Designing a minibinder against methylglyoxal synthase

The target is methylglyoxal synthase from Thalassospira: MVLSVGVVAHDRRKREMADWLEKHKDVFANMRIFATGNTGRVLQERFTELDVHPLKSGPFGGDQQLGSMIAHGELQAMFFFTDPMTPQPHDVDVRALIRLANMYEVPIACNQSTADLLISNPKFEEICEQYRDHSPEQVFADYSNRKV

The starting minibinder is: SDEEEEYFKKELKEFFKELDKKYGLLKGKADEYTDEVVENSKDGEVGVIEKDNIKIYFLKDGDVLIVMVFDKDGKELMILLASSPKKNQ

In silico complex, binder last:
């Protein structure tokens, strides 16, 4: 099976993310990589040997495409290289996307050390497959019950 | 807050207008759908609207609003992922 993964980077962390992808290029050579907006195009140009799929920019664009992939079980993991202190005005606001990924039990990493742990785990693909199929009603009902 | 609620209502209006523009399924009733989500959203509770051959799940939980629209066959048509803006520091 070919794993599909999402990568999201705020402006100040785009180089860090690209360097991380380079470091693990052999792992990502067997994956489809979905990245939002201009980051996707830059990564596609830098990594001609990787299967990079740029997503739309702007409102109702790349975030919503990633959300749709989560809901359809088409995204097996997400890697966030976000600016925790001072995000730039054009940076993707990932709070809702992280909430949705958690609701669908999609593995997420919000820093490089966690990302390294995920991709180096020999059970990574198996665990991603374990949580792929959900009904919308069951996911939302389970989330609501966690508030009891 | 009132500011947060106004932000989410604006996002919902734009979302339902875009949904209707793209699929034509709301028959010009985007404002009615917006009002229904606003009126029936309770923090942390999942809401459901089933009409006009679509099913809409919505969840407002703190600073996040998630809306998911499915057609009658269970195919996801559109999703809204909205977070209230951070105040300037």

All structures and binding outcomes here are computed predictions, not measurements.

The first design is p.Leu59Ile/p.Ala82Val. Binder Leu59, on strand 2, rests against target Met103 and Tyr143, while Ala82, on strand 4, grazes target Ala96. Predicted affinity after these mutations is greatly reduced, so the starting design remains the current lead. Ile59 adds target Phe140 and Val82 makes only glancing contacts, while binder Ile79 loses target Gln64. These small changes do not explain so large a drop.

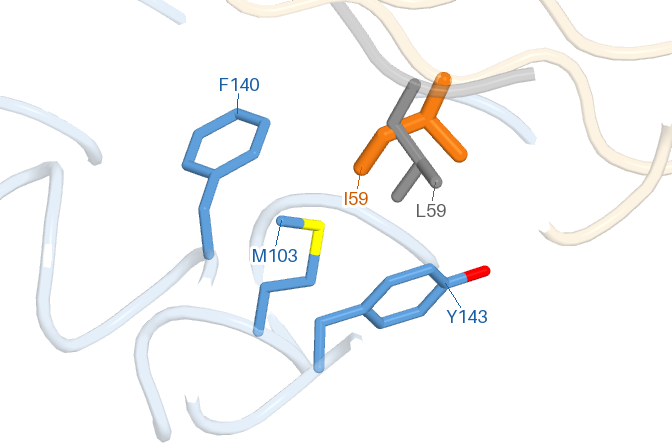
The p.Leu59Ile mutation, with the old side chain gray, the new one orange, and target Met103, Phe140 and Tyr143 blue. Here and below, any dashes link polar atoms that lie close in one sampled model; the discussion ignores those that don't recur across predictions.

Next comes p.Val64Ile, on binder strand 3, where valine touches target Arg95, Ala96 and Arg99. As far as predicted binding goes, the mutation is beneficial, and this design becomes the current lead. Ile64 meets the same residues. Its extra carbon probably fills the space better while preserving the beta-branched shape that suits a strand.

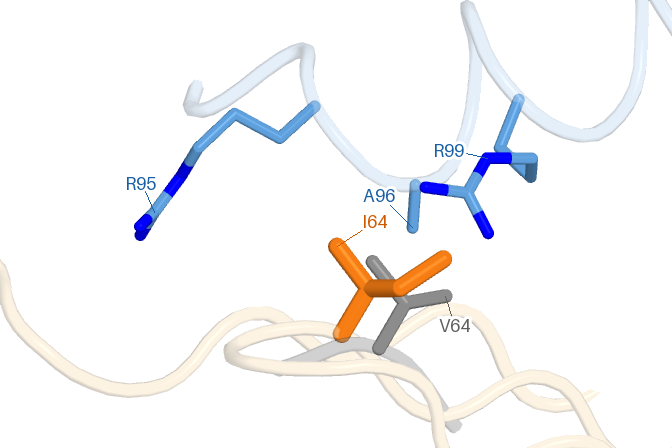
The p.Val64Ile mutation beside target Arg95, Ala96 and Arg99.

In p.Ile64Pro/p.Pro85Leu, that isoleucine changes along with a binder loop proline that brushes target Arg95. From what the model says, the pair likely diminishes binding severely. No reliable bound arrangement emerges. Proline lacks a backbone NH and may disrupt strand 3, though either mutation could contribute.

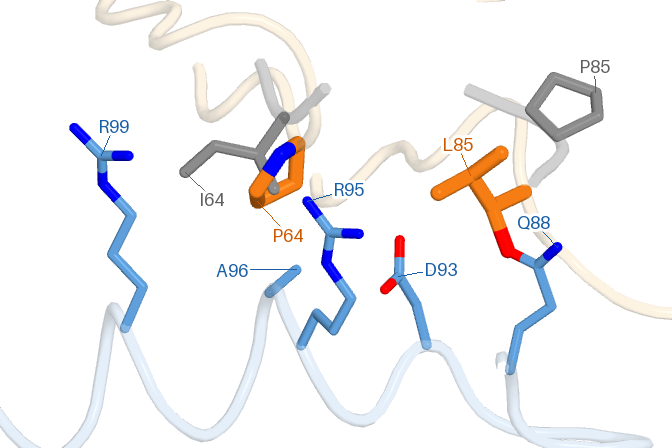
The p.Ile64Pro/p.Pro85Leu mutations with target Gln88, Asp93, Arg95, Ala96 and Arg99.

The mutation p.Asp61Asn replaces a strand 2 aspartate that forms a salt bridge with target Arg99. Once it is introduced, the binder is predicted to become far weaker. The model cannot place it on the target with confidence. Asparagine is similar in size but neutral, which suggests that the negative charge is what matters.

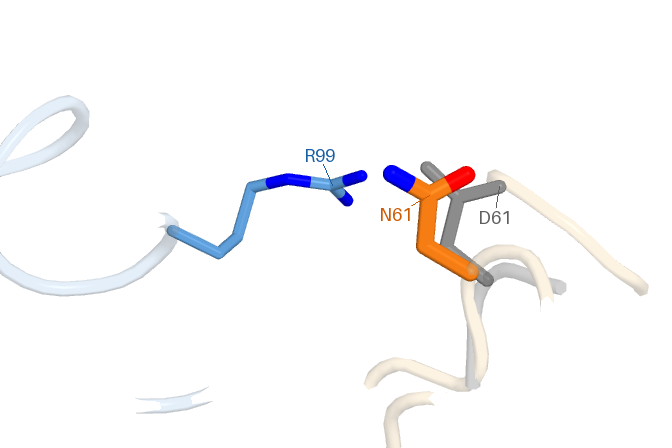
The p.Asp61Asn variant laid onto the current lead's pose, beside target Arg99.

With p.Lys13Leu/p.Ser84Ala, the binder changes at Lys13, a helix residue without lasting target contact, and Ser84, a loop residue whose backbone hydrogen-bonds to target Arg95. The pair leaves the predicted hold looser than the current lead's. Leu13 makes no lasting contact either and Ala84 keeps the bond, but binder Ser83 loses its hydrogen bond to the target's Ala96 backbone. The cost may therefore be indirect.

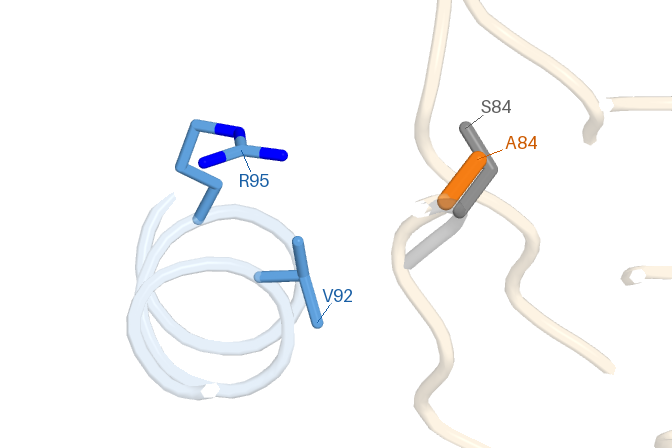
The p.Ser84Ala mutation near target Val92 and Arg95.

Binder Leu59 now only skims target Arg99 and Met103, and Met68, on strand 3, leans on target Phe140. What is modeled here is p.Leu59Phe/p.Met68Ser, and it appears to impair binding. Ser68 still reaches Phe140, and Phe59 settles against Arg99, but binder Asp61 loses its packing there and Ser83 again loses its bond to target Ala96. The ring may crowd Asp61, and serine offers less nonpolar surface than methionine.

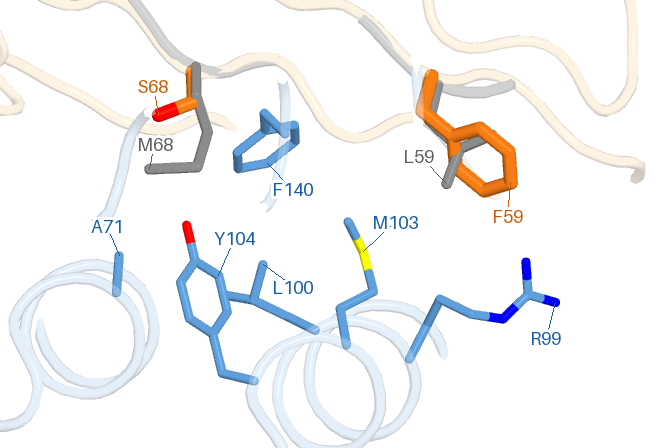
The p.Leu59Phe/p.Met68Ser mutations with target Ala71, Arg99, Leu100, Met103, Tyr104 and Phe140.

The design p.Met68Glu/p.Ser84Ala revisits the methionine on target Phe140 and the serine bonded to target Arg95. Predicted affinity after this pair is sharply reduced. Ala84 keeps its backbone bond, and Glu68 touches Phe140 and hydrogen-bonds to target Tyr104, but binder Tyr57 loses its bond to target Glu137. Placing a charge among aromatic rings may cost more than the new bond repays.

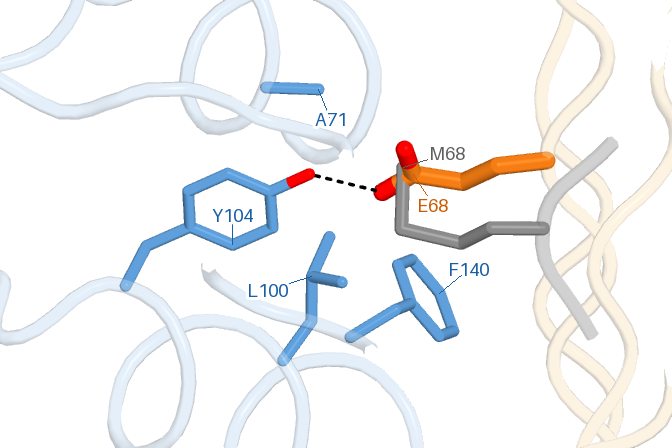
The p.Met68Glu mutation among target Ala71, Leu100, Tyr104 and Phe140.

In p.Ile64Leu/p.Lys86Tyr, the isoleucine over target Arg95, Ala96 and Arg99 changes along with a loop lysine near the like-charged Arg95. For binding the target, the pair is predicted to be detrimental. Tyr86 removes that charge but finds no stable partner, and Leu64 no longer reaches Ala96. Leucine's different branching may fit this spot less well.

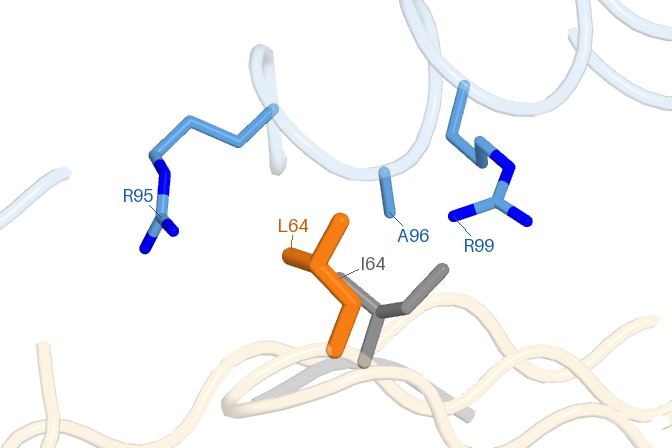
The p.Ile64Leu mutation against target Arg95, Ala96 and Arg99.

On strand 4, p.Leu81His replaces a leucine that nestles against target Gln64, Ala96 and Leu97, its backbone hydrogen-bonded to Gln64. The model says this likely diminishes binding by a wide margin. His81 keeps those contacts and adds a hydrogen bond to the backbone of target Asp63. A polar ring is probably a poor match for this partly nonpolar pocket, even with the added bond.

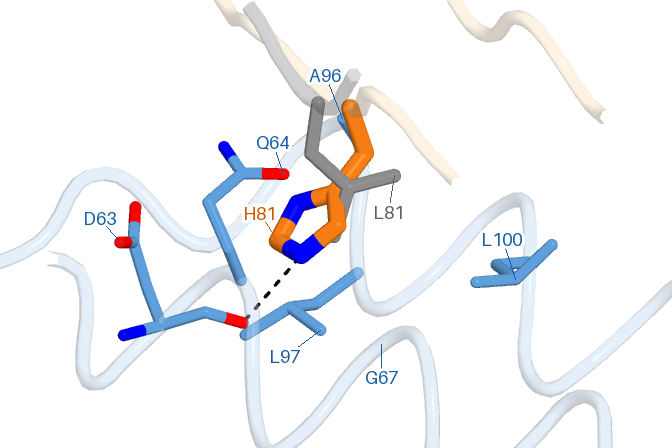
The p.Leu81His mutation with target Asp63, Gln64, Gly67, Ala96, Leu97 and Leu100.

The design p.Gly44Asp/p.Leu81Phe changes the same pocket leucine and a loop glycine with no persistent target contact. Once both mutations are in, the binder is expected to be much weaker. No dependable complex is predicted. Phenylalanine may be too bulky for the pocket, or the loop may need glycine's flexibility.

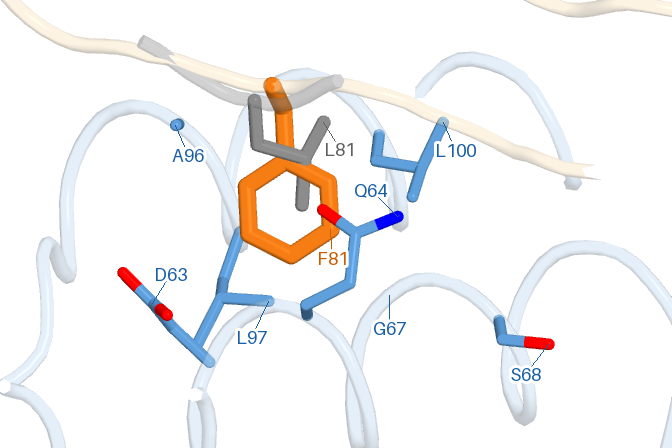
The p.Leu81Phe mutation with target Asp63, Gln64, Gly67, Ser68, Ala96, Leu97 and Leu100.

In p.Ile66Leu/p.Leu81Met, the pocket leucine changes alongside binder Ile66, which reaches from strand 3 to target Arg99, Leu100 and Phe140. The pair leaves the modeled hold looser than the current lead's. Leu66 trades Leu100 and Phe140 for target Ala96, while Met81 spreads to target Asp63 and Gly67 but loses the backbone bond to Gln64. Either loss could account for the result.

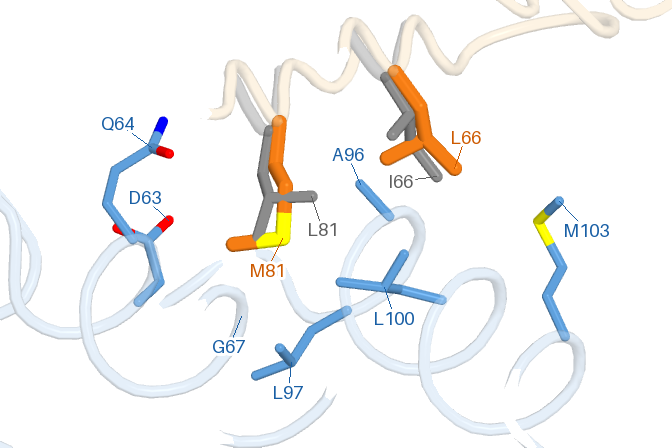
The p.Ile66Leu/p.Leu81Met mutations with target Asp63, Gln64, Gly67, Ala96, Leu97, Leu100 and Met103.

Binder Ile64 lies on target Arg95, Ala96 and Arg99, and binder Met68 on target Phe140. Modeled this time is p.Ile64Val/p.Met68Glu, which appears to impair binding. Val64 keeps the same partners and Glu68 again bonds to target Tyr104, but binder Asp61 loses its salt bridge to Arg99. Valine already trails isoleucine here, so glutamate's share of the loss is unclear.

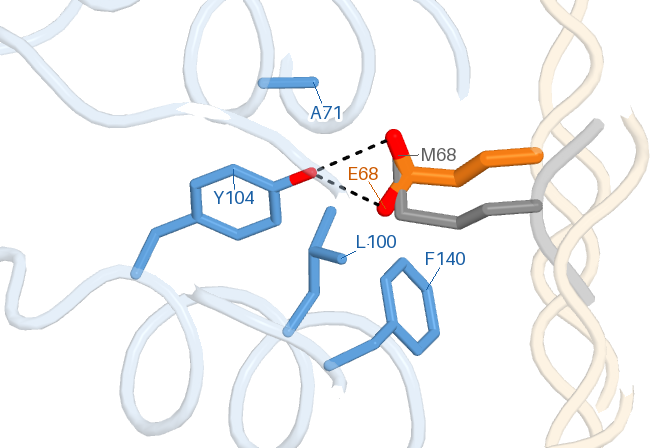
The p.Met68Glu mutation beside target Ala71, Leu100, Tyr104 and Phe140.

The design p.Val46Met/p.Ile64Thr alters that isoleucine and a loop valine touching target Tyr143 and Ser144. Computed affinity after these mutations is much reduced. Met46 adds target Phe140 and Thr64 hydrogen-bonds to target Arg99, while binder Leu81 loses its backbone bond to target Gln64. Threonine may sacrifice useful nonpolar packing, but its effect cannot be separated from methionine's.

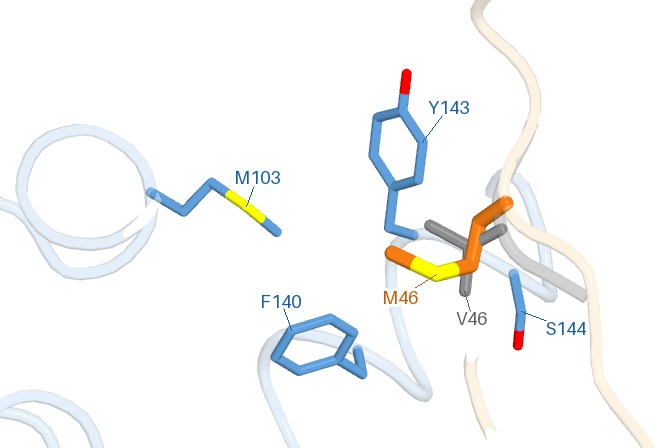
The p.Val46Met mutation near target Met103, Phe140, Tyr143 and Ser144.

Next is p.Tyr57Phe/p.Ser84Trp. Binder Tyr57, on strand 2, hydrogen-bonds to target Glu137 and lies against Phe140 and Ala141, while binder Ser84 bonds to target Arg95. As far as predicted binding goes, the pair is detrimental. Phe57 keeps the packing but lacks the hydroxyl for the bond, Trp84 retains its backbone bond, and the binder shifts on the target. The missing hydroxyl and tryptophan's bulk are both plausible causes.

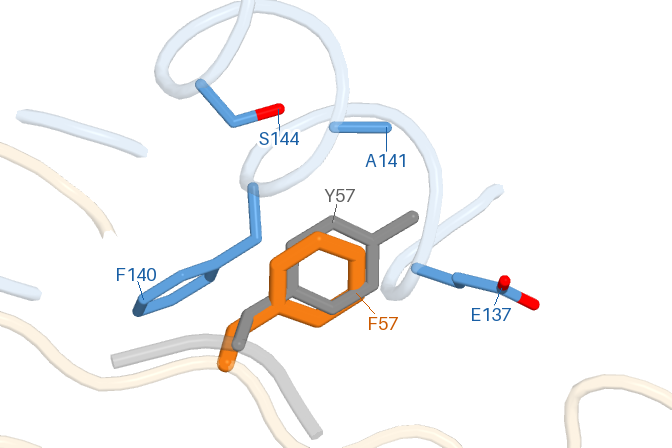
The p.Tyr57Phe mutation with target Glu137, Phe140, Ala141 and Ser144.

Both mutations in p.Ile79Leu/p.Ser83Asn sit on binder strand 4. Ile79 touches target Gln64 and Gly67, and Ser83 meets target Asp93 and Arg95 while bonding to the backbone of Ala96. From what the model says, the pair likely enhances binding, and it becomes the current lead. Leu79 keeps the same partners, and Asn83 hydrogen-bonds to the backbones of both Asp93 and Ala96. The longer amide side chain may anchor the strand better, though leucine could also contribute.

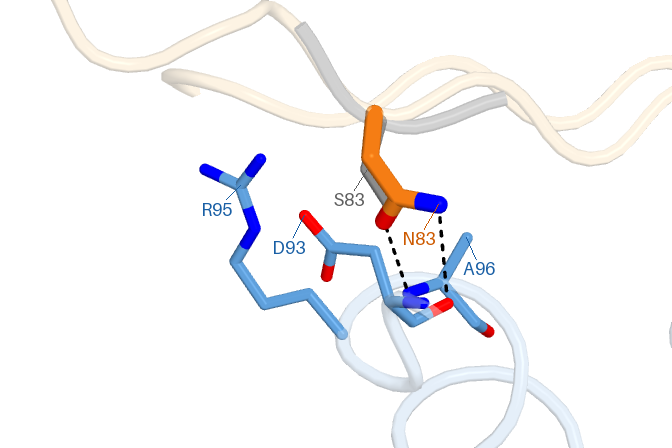
The p.Ser83Asn mutation beside target Asp93, Arg95 and Ala96.

The design p.Glu76Leu/p.Leu80Gln replaces a loop glutamate that bonds to target Ser68 and touches His72, plus a strand 4 leucine that grazes target Gln64. Once these are introduced, the binder is predicted to become tighter, making this the current lead. Leu76 gives up the bond but stays on His72, Gln80 remains peripheral, and binder Leu79 gains Ser68. A nonpolar side chain may suit the histidine ring, although neither mutation is tested alone.

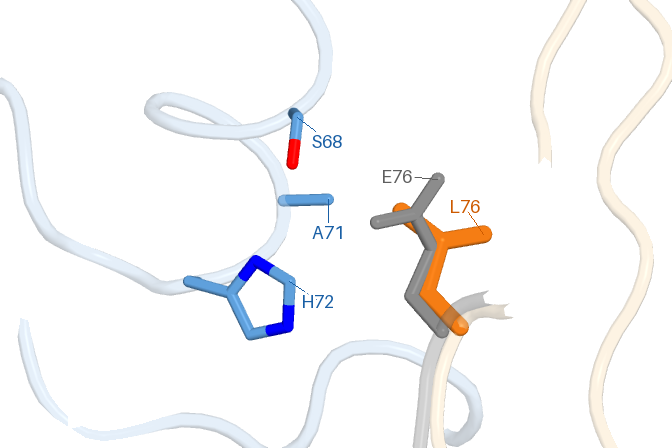
The p.Glu76Leu mutation near target Ser68, Ala71 and His72.

The mutation p.Tyr57Ser replaces the tyrosine that bonds to target Glu137 and now spans Phe140, Ala141 and Ser144. It leaves the predicted hold far looser than the current lead's. Ser57 touches only Phe140, suggesting that a hydroxyl is of little use here without the ring's reach and surface.

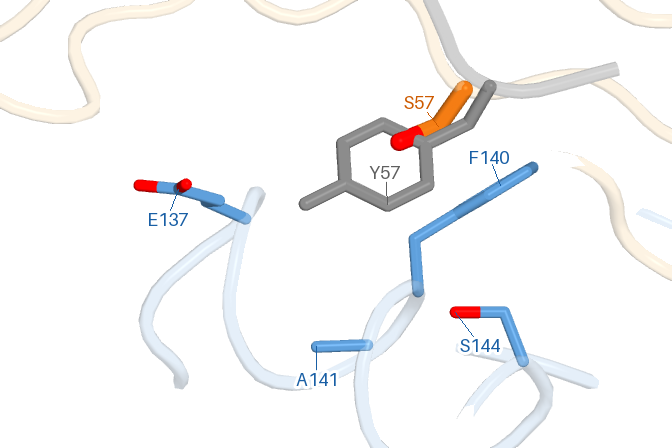
The p.Tyr57Ser mutation with target Glu137, Phe140, Ala141 and Ser144.

The best design overall carries p.Val64Ile/p.Glu76Leu/p.Ile79Leu/p.Leu80Gln/p.Ser83Asn. It is predicted to bind far better than the start, with a confidently modeled interface.

Its sequence is: SDEEEEYFKKELKEFFKELDKKYGLLKGKADEYTDEVVENSKDGEVGVIEKDNIKIYFLKDGDILIVMVFDKDGKLLMLQLANSPKKNQ

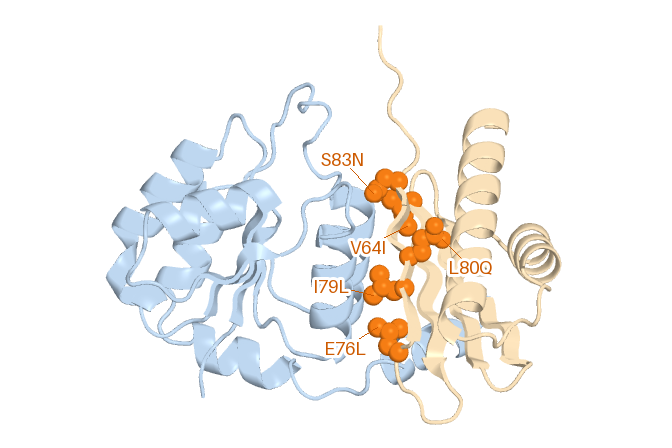
The final complex, with the target pale blue, the binder pale orange and the mutated side chains as orange spheres.

The predictions favor a binder that lays nonpolar side chains across the target's helices. Binder Ile64 covers target Ala96, Ile66 and Met68 bridge target Leu100 and Phe140, and Leu81 fills the pocket by target Leu97. Around them, the model prefers a negative charge at binder position 61 for target Arg99, and tyrosine at 57 for target Glu137 and its neighbors. Binder Lys55 and Asp63 form salt bridges with target Glu137 and Arg95, though their importance is untested. In the binder, Leu79 with Asn83, and Leu76 with Gln80, are favored as pairs.

The predictions most clearly disfavor neutralizing binder Asp61, shrinking Tyr57 to serine and putting histidine at 81. Paired mutations also caution against proline, leucine or threonine at 64, serine or glutamate at 68, and phenylalanine or methionine at 81. Where a polar residue replaces a nonpolar one at the center of this interface, a new hydrogen bond does not appear to be enough to preserve predicted binding.